# Questions at the interface of a nanobody and an HNH homing endonuclease

A phenylalanine near the start of the target's chain offers its aromatic ring to a binder, in a site formed mostly by strands and shared with a tryptophan, other phenylalanines and a few charged residues. The target is an HNH homing endonuclease from Bacteroides, possibly just one domain of it, and the binder is a 118-residue nanobody.

Target sequence: MENWRFIEGTDCRYMVSDAGRVASFKRGGSCFHKAKNSSMGYASVWICMKGIMTQHLVHRLVAKAFIPNPKNLPMVNHLDGNKANNRADNLEWCDQYENFQHALLHGLVNFKAKPCGVLNEAGEVVRRYPSVSAMCRAENFSIATINTQLRVPAVCGKYKNVVTYL

Starting nanobody: QWQLVESGGGLVQAGGSLRLSCTASGFSLSTLVNGWYRQTAGNEREWVAFIEPTGRTNYADSVKGRFTISRDNAKNTVYLQMNSLKPEDTAVYYCATIIFDSKVRLSWGQGTPVTVSS

The predicted pose of the binder on its target:
Amino acid sequence: MENWRFIEGTDCRYMVSDAGRVASFKRGGSCFHKAKNSSMGYASVWICMKGIMTQHLVHRLVAKAFIPNPKNLPMVNHLDGNKANNRADNLEWCDQYENFQHALLHGLVNFKAKPCGVLNEAGEVVRRYPSVSAMCRAENFSIATINTQLRVPAVCGKYKNVVTYL
Amino acid sequence: QWQLVESGGGLVQAGGSLRLSCTASGFSLSTLVNGWYRQTAGNEREWVAFIEPTGRTNYADSVKGRFTISRDNAKNTVYLQMNSLKPEDTAVYYCATIIFDSKVRLSWGQGTPVTVSS
Repeated sequence: MENWRFIEGTDCRYMVSDAGRVASFKRGGSCFHKAKNSSMGYASVWICMKGIMTQHLVHRLVAKAFIPNPKNLPMVNHLDGNKANNRADNLEWCDQYENFQHALLHGLVNFKAKPCGVLNEAGEVVRRYPSVSAMCRAENFSIATINTQLRVPAVCGKYKNVVTYL
Repeated sequence: QWQLVESGGGLVQAGGSLRLSCTASGFSLSTLVNGWYRQTAGNEREWVAFIEPTGRTNYADSVKGRFTISRDNAKNTVYLQMNSLKPEDTAVYYCATIIFDSKVRLSWGQGTPVTVSS
């Protein structure tokens, strides 16, 4: 049986189902909201949140509504690799590293990139990335500074590296 | 055949309370999204509160903290407990059920008027 939930932030004007359908309830009417493909091939819809029309990816709407995310992971992956299959049971929350490993497993990307991560003060990896470039974009790091740190790790005891290869 | 029957409306003083009821016959409410809209004279119907099949509730900002929606599946009935009523809560209140089939449809009750006097 298909389950429906209100999309948060829409004042009960939109619902999403665990089968990847979206419905709208505006001006006393109701209809299924037809999705369009984004430039990256993901199903998307335009919905009003807080008075502003914005584009939303259907698989993310489904995951937010039906899949717990206690680790606050940034990405949603299609388990079967099919971007058109937005059923909740085909979706999982993941980080950029896991998304990249999934793509490698399915032969979708080149494996030349070296995975890396950001360290906390205790030396633990707190965020993972598929490449130095991806990390620098996400963290707003200077790529030159980070490449130096990765080549010549700090050896003096009062400073810790902020990044590492995985 | 399928009906929503509303009750509990009336005249009440500001600061008072009312409990609205909506009983379904011919179909079960337990798997549907149920809720309440209201309409003041000359205006469009506006949503007030909804309850999802999971029991998750949603409220309009204007009623949050004062109104409570609930559902008794054994009685096939949805309730709206309205506390701390204000004159601006005066409206005709409509029970609504959202039906998902080949189309998305709202099914309505007849409406029950609520008047809050100052």

All structures and binding outcomes here are computed, and none has been measured in an experiment. Residues are numbered sequentially along each chain, not by an antibody scheme.

That phenylalanine is the target's F6, and in the starting model the nanobody's V33, F50 and E52 lie against it. The nanobody's CDR3 loop covers target W4, F25 and S30 to F32, while its framework residue W47 meets target D11 and C12. Each variant makes one mutation in the reference, meaning the best design so far.

## 1. V104M

Is predicted binding tighter or looser after V104M?

Looser, so the reference keeps V104. This CDR3 valine rests against target F25, S30, C31 and F32, and its backbone hydrogen-bonds to S30. With methionine, the complex cannot be modelled with confidence. A short, branched side chain that favors an extended backbone may suit this spot better than a long, flexible one.

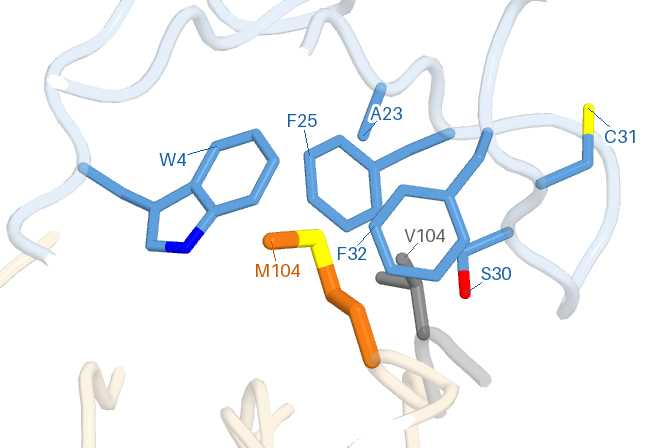
V104M is shown with the old side chain in gray, the new one in orange, and target W4, A23, F25, S30, C31 and F32 in blue. These views use one predicted model apiece and draw its polar contacts as dashes; a bond that most other predictions lack is treated as absent in the text.

## 2. T54N

Does the T54N variant outperform the reference in predicted binding?

Yes, and it becomes the new reference. Threonine and asparagine at this CDR2 position both only graze target R5. The difference appears at nanobody R56, which gains a hydrogen bond to the backbone of target F6 and no longer sits close to the positive charge of R5. The benefit may therefore be indirect, coming from a better-placed neighbor.

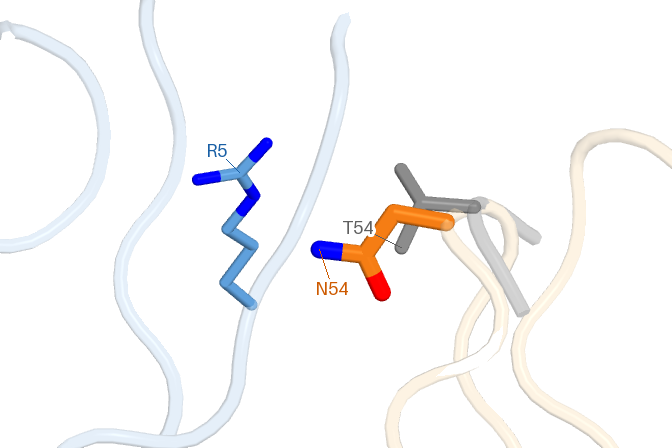
T54N is shown beside target R5.

## 3. K103S

What is the predicted effect of K103S on binding?

Neutral, and the mutation is not kept. In CDR3, the long, charged lysine and the small, polar serine each make only glancing contact with target F32. Nanobody F50 picks up contact with target C12, without a clear benefit.

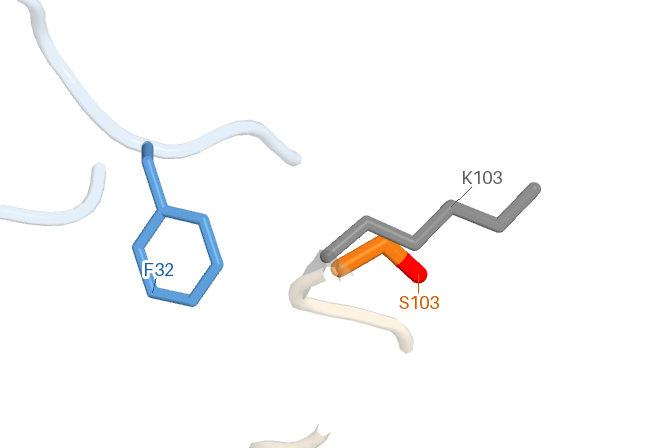
K103S is shown beside target F32.

## 4. F100L

A quick check on F100L: is it a predicted gain, loss or wash?

A loss, so F100 stays. Its ring, in CDR3, lies against target W4 and F32, whereas the leucine variant has no reliable modelled placement. Leucine is also hydrophobic, which suggests that these aromatic neighbors favor a broad, flat partner.

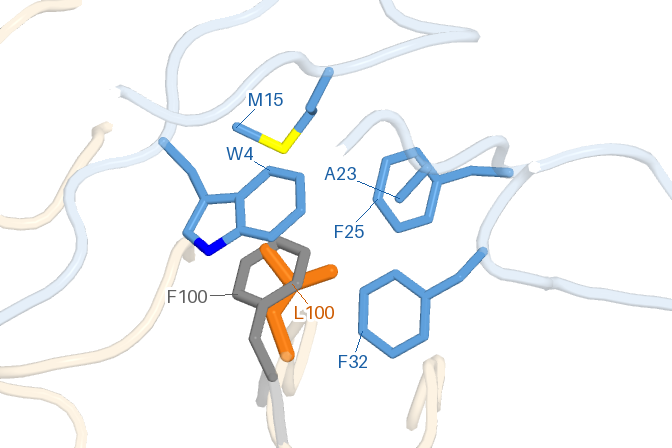
F100L is shown among target W4, M15, A23, F25 and F32.

## 5. S102F

How would you summarize the consequence of S102F?

Reduced predicted binding, and the reference is unchanged. S102 in CDR3 hardly reaches target F32, and the variant yields no trustworthy arrangement of the complex. A bulky ring might disturb the loop, but the contacts do not establish a cause.

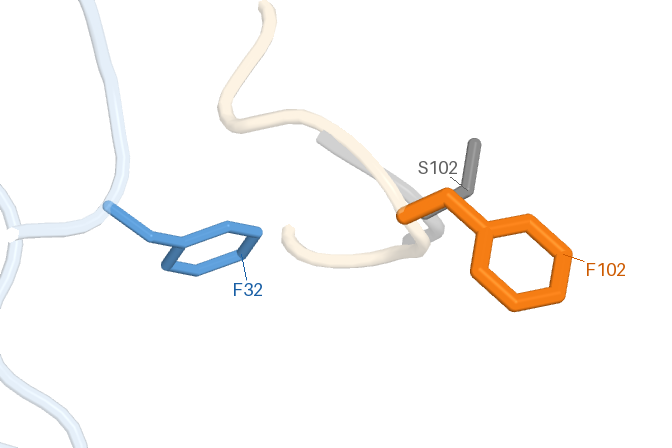
S102F is shown next to target F32.

## 6. E52Y

Is binding expected to be tighter or looser after E52Y?

Much looser, so E52 remains. In the reference, this CDR2 glutamate lies against target F6. With tyrosine, it is uncertain how the nanobody sits on the target. One possibility is that the large, rigid ring fits poorly where a slim, flexible side chain can settle.

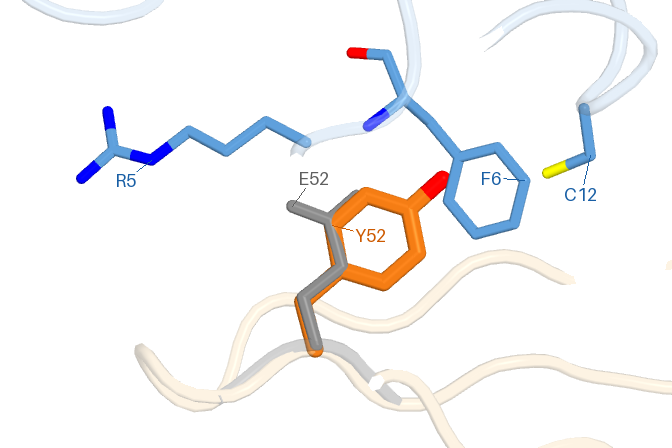
E52Y, laid onto the reference's pose, is shown with target R5, F6 and C12.

## 7. V33T

Is the V33T variant predicted to outperform the reference at binding?

Yes, and V33T is carried forward with T54N. Threonine has nearly the shape of valine, with a hydroxyl replacing a methyl, and it keeps this CDR1 position in contact with target F6 and M15. Elsewhere, nanobody F50 gains contact with target C12, nanobody I98 with target F6, and nanobody F100 with target M15. The small change may let the surrounding residues settle more closely.

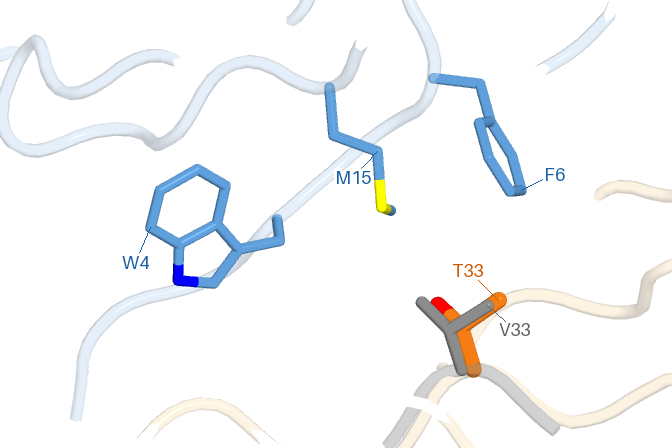
V33T is shown with target W4, F6 and M15.

## 8. N58Y

What is the computed effect of N58Y on binding?

Positive, and the mutation joins T54N and V33T in the reference. Asparagine at this CDR2 position touches target C12, while tyrosine reaches both C12 and F6. Nanobody R56 loses its hydrogen bond to the backbone of target F6, and nanobody I98 loses contact with that same residue. The new aromatic packing plausibly outweighs these losses.

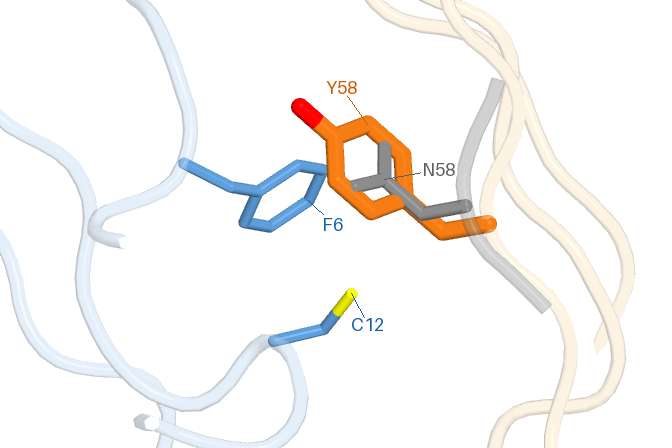
N58Y is shown with target F6 and C12.

## 9. K103S

On the current reference, is K103S a gain, a loss or a wash?

A predicted wash, so K103 stays. Either side chain merely brushes target F32. The same result in two backgrounds suggests that this lysine's length and charge add little to the interface.

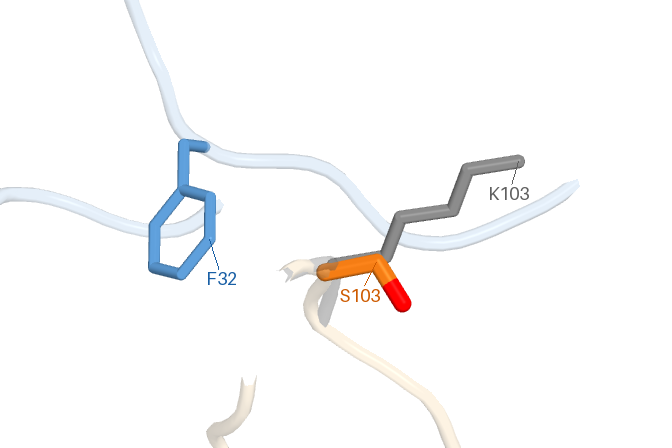
K103S is shown near target F32.

## 10. R105L

In short, what does R105L mean for binding?

Greatly reduced binding is predicted, and R105 is retained. Arginine and leucine at this CDR3 position both scarcely meet target S30, although nanobody V104 loses contact with target A23 in the variant. That small change does not readily explain so large a drop. The arginine may help through its charge or by supporting the loop's shape.

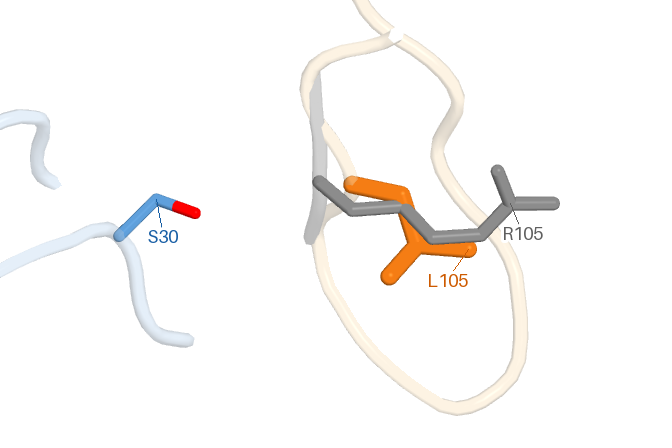
R105L is shown beside target S30.

## 11. F100D

Does F100D make modelled binding tighter or looser?

Far looser, and the mutation is dropped. Nanobody F100 nestles against target W4 and F32, while the aspartate variant finds no dependable binding position. Aspartate removes the ring and brings a negative charge to a nonpolar patch, where shedding its surrounding water is probably costly.

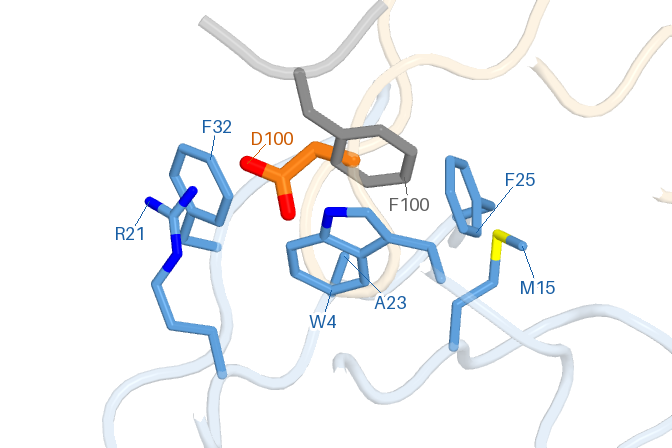
F100D, laid onto the reference's pose, is shown with target W4, M15, R21, A23, F25 and F32.

## 12. F100Y

Does the F100Y variant outperform the reference in computed binding?

No, it underperforms by a wide margin and is set aside. Tyrosine keeps the contact with target W4 but trades target F32 for M15. Nanobody I98 also gains contact with M15, while nanobody T33 loses it. Nanobody V104 now touches target W4 and stops packing against target S30 and C31. Accommodating the added hydroxyl seems to shift CDR3 into a poorer fit.

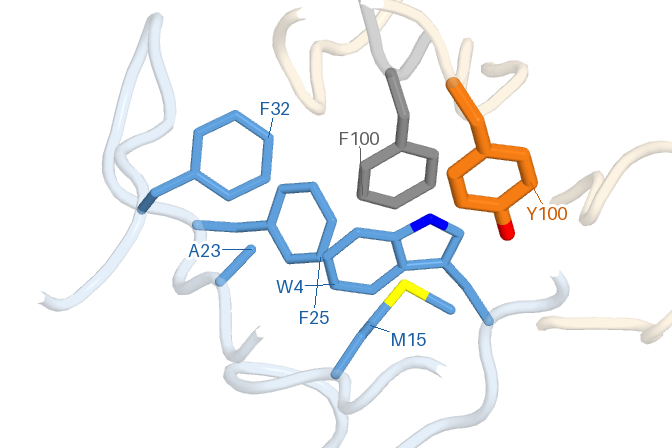
F100Y is shown among target W4, M15, A23, F25 and F32.

## 13. E52L

How is E52L expected to affect binding?

Negatively, so the reference keeps E52. The glutamate now lies along target R5 and F6 and hydrogen-bonds to the F6 backbone. Leucine preserves the packing, but its side chain cannot form that bond, and nanobody T33 loses touch with target M15. Since tyrosine also fares poorly here, glutamate's combination of a slim shape and a charged tip may be what suits the position.

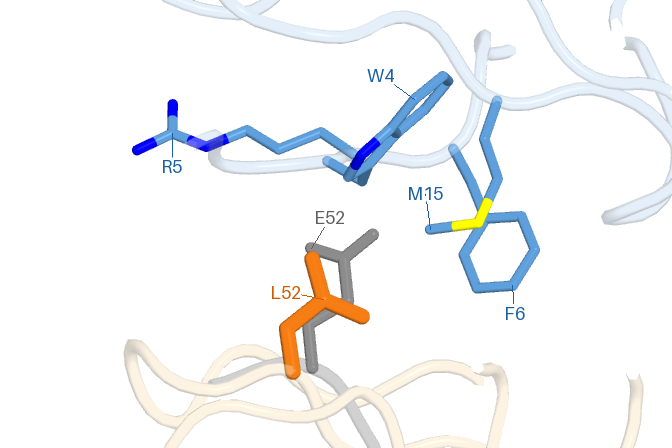
E52L is shown with target W4, R5, F6 and M15.

## 14. F100I

Gain, loss or wash: what is the prediction for F100I?

A loss, and F100 stays. Isoleucine still contacts target W4 and F32, and nanobody I98 gains contact with target F6 and M15. However, the backbone hydrogen bond between nanobody V104 and target S30 disappears. A branched side chain may reach the same partners as the ring without holding the loop in the same way.

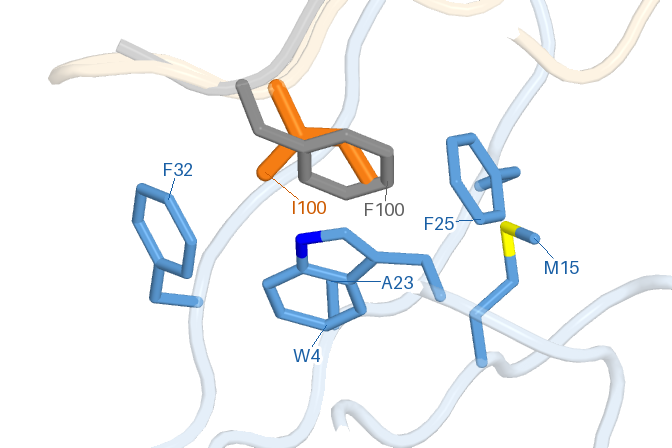
F100I is shown among target W4, M15, A23, F25 and F32.

## 15. I98F

How is the consequence of I98F best summed up?

Essentially unaltered predicted binding, so I98 is kept. This CDR3 isoleucine leans on target F25, and phenylalanine extends that contact to target F6 and M15. Touching more of the target brings no clear advantage, perhaps because fitting the larger ring has a cost of its own.

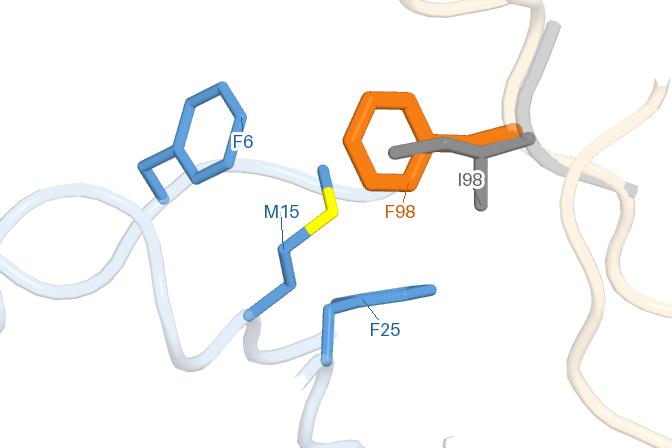
I98F is shown with target F6, M15 and F25.

## 16. I98D

After I98D, is the predicted grip tighter or looser?

Much looser, and the reference stands. Nanobody I98 provides a nonpolar surface for target F25, and with aspartate no convincing complex emerges. Given that phenylalanine is tolerated, the likely problem is a short, charged side chain in a hydrophobic setting.

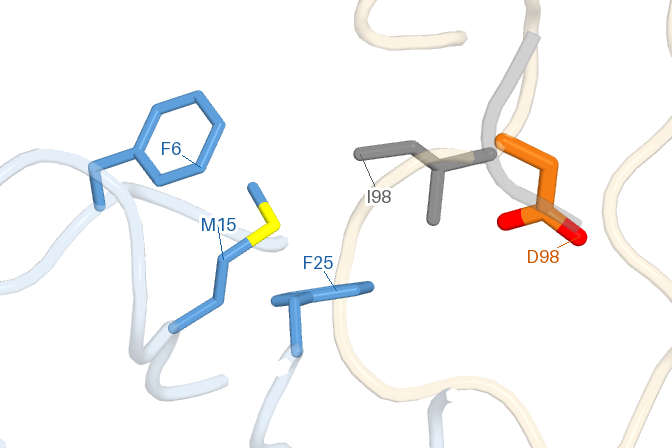
I98D, laid onto the reference's pose, is shown with target F6, M15 and F25.

## Which design comes out best?

The best design carries V33T, T54N and N58Y. It is predicted to bind far better than the starting nanobody, with moderate confidence in its modelled interface.

Final nanobody: QWQLVESGGGLVQAGGSLRLSCTASGFSLSTLTNGWYRQTAGNEREWVAFIEPNGRTYYADSVKGRFTISRDNAKNTVYLQMNSLKPEDTAVYYCATIIFDSKVRLSWGQGTPVTVSS

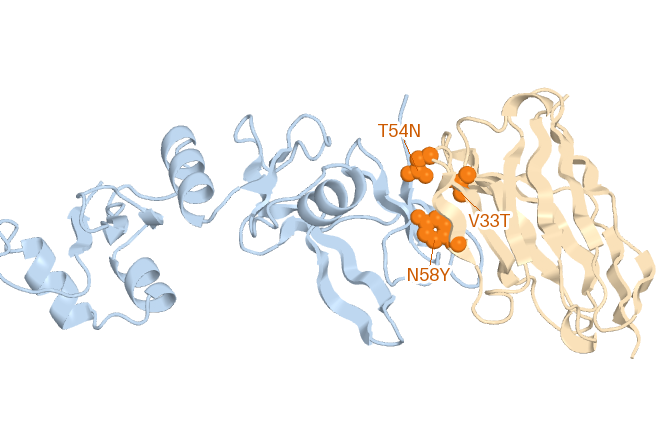
The whole final complex is shown with the target in pale blue, the nanobody in pale orange, and the side chains that differ from the start as orange spheres.

## What does this target want from a binder?

Around target F6 and C12, the predictions favor aromatic packing supported by well-placed polar groups. On the nanobody, that means tyrosine at 58, a compact threonine at 33, and glutamate at 52 to hydrogen-bond with the target's backbone. Asparagine at 54 seems to help indirectly. Nanobody T31, W47 and F50 also form part of the interface, though no variant tests them.

Across target W4, F25 and F32, the predictions favor a hydrophobic CDR3 with particular shapes: isoleucine or phenylalanine at 98, phenylalanine at 100, and valine at 104 with its backbone bonded to target S30. At the nanobody's periphery, position 103 accepts lysine or serine, but S102 and R105 are worth keeping despite their slight contact.

The changes to avoid in the nanobody, according to the predictions, are aspartate at 98 or 100, even similar-looking substitutes for F100, tyrosine or leucine at 52, phenylalanine at 102, methionine at 104 and leucine at 105.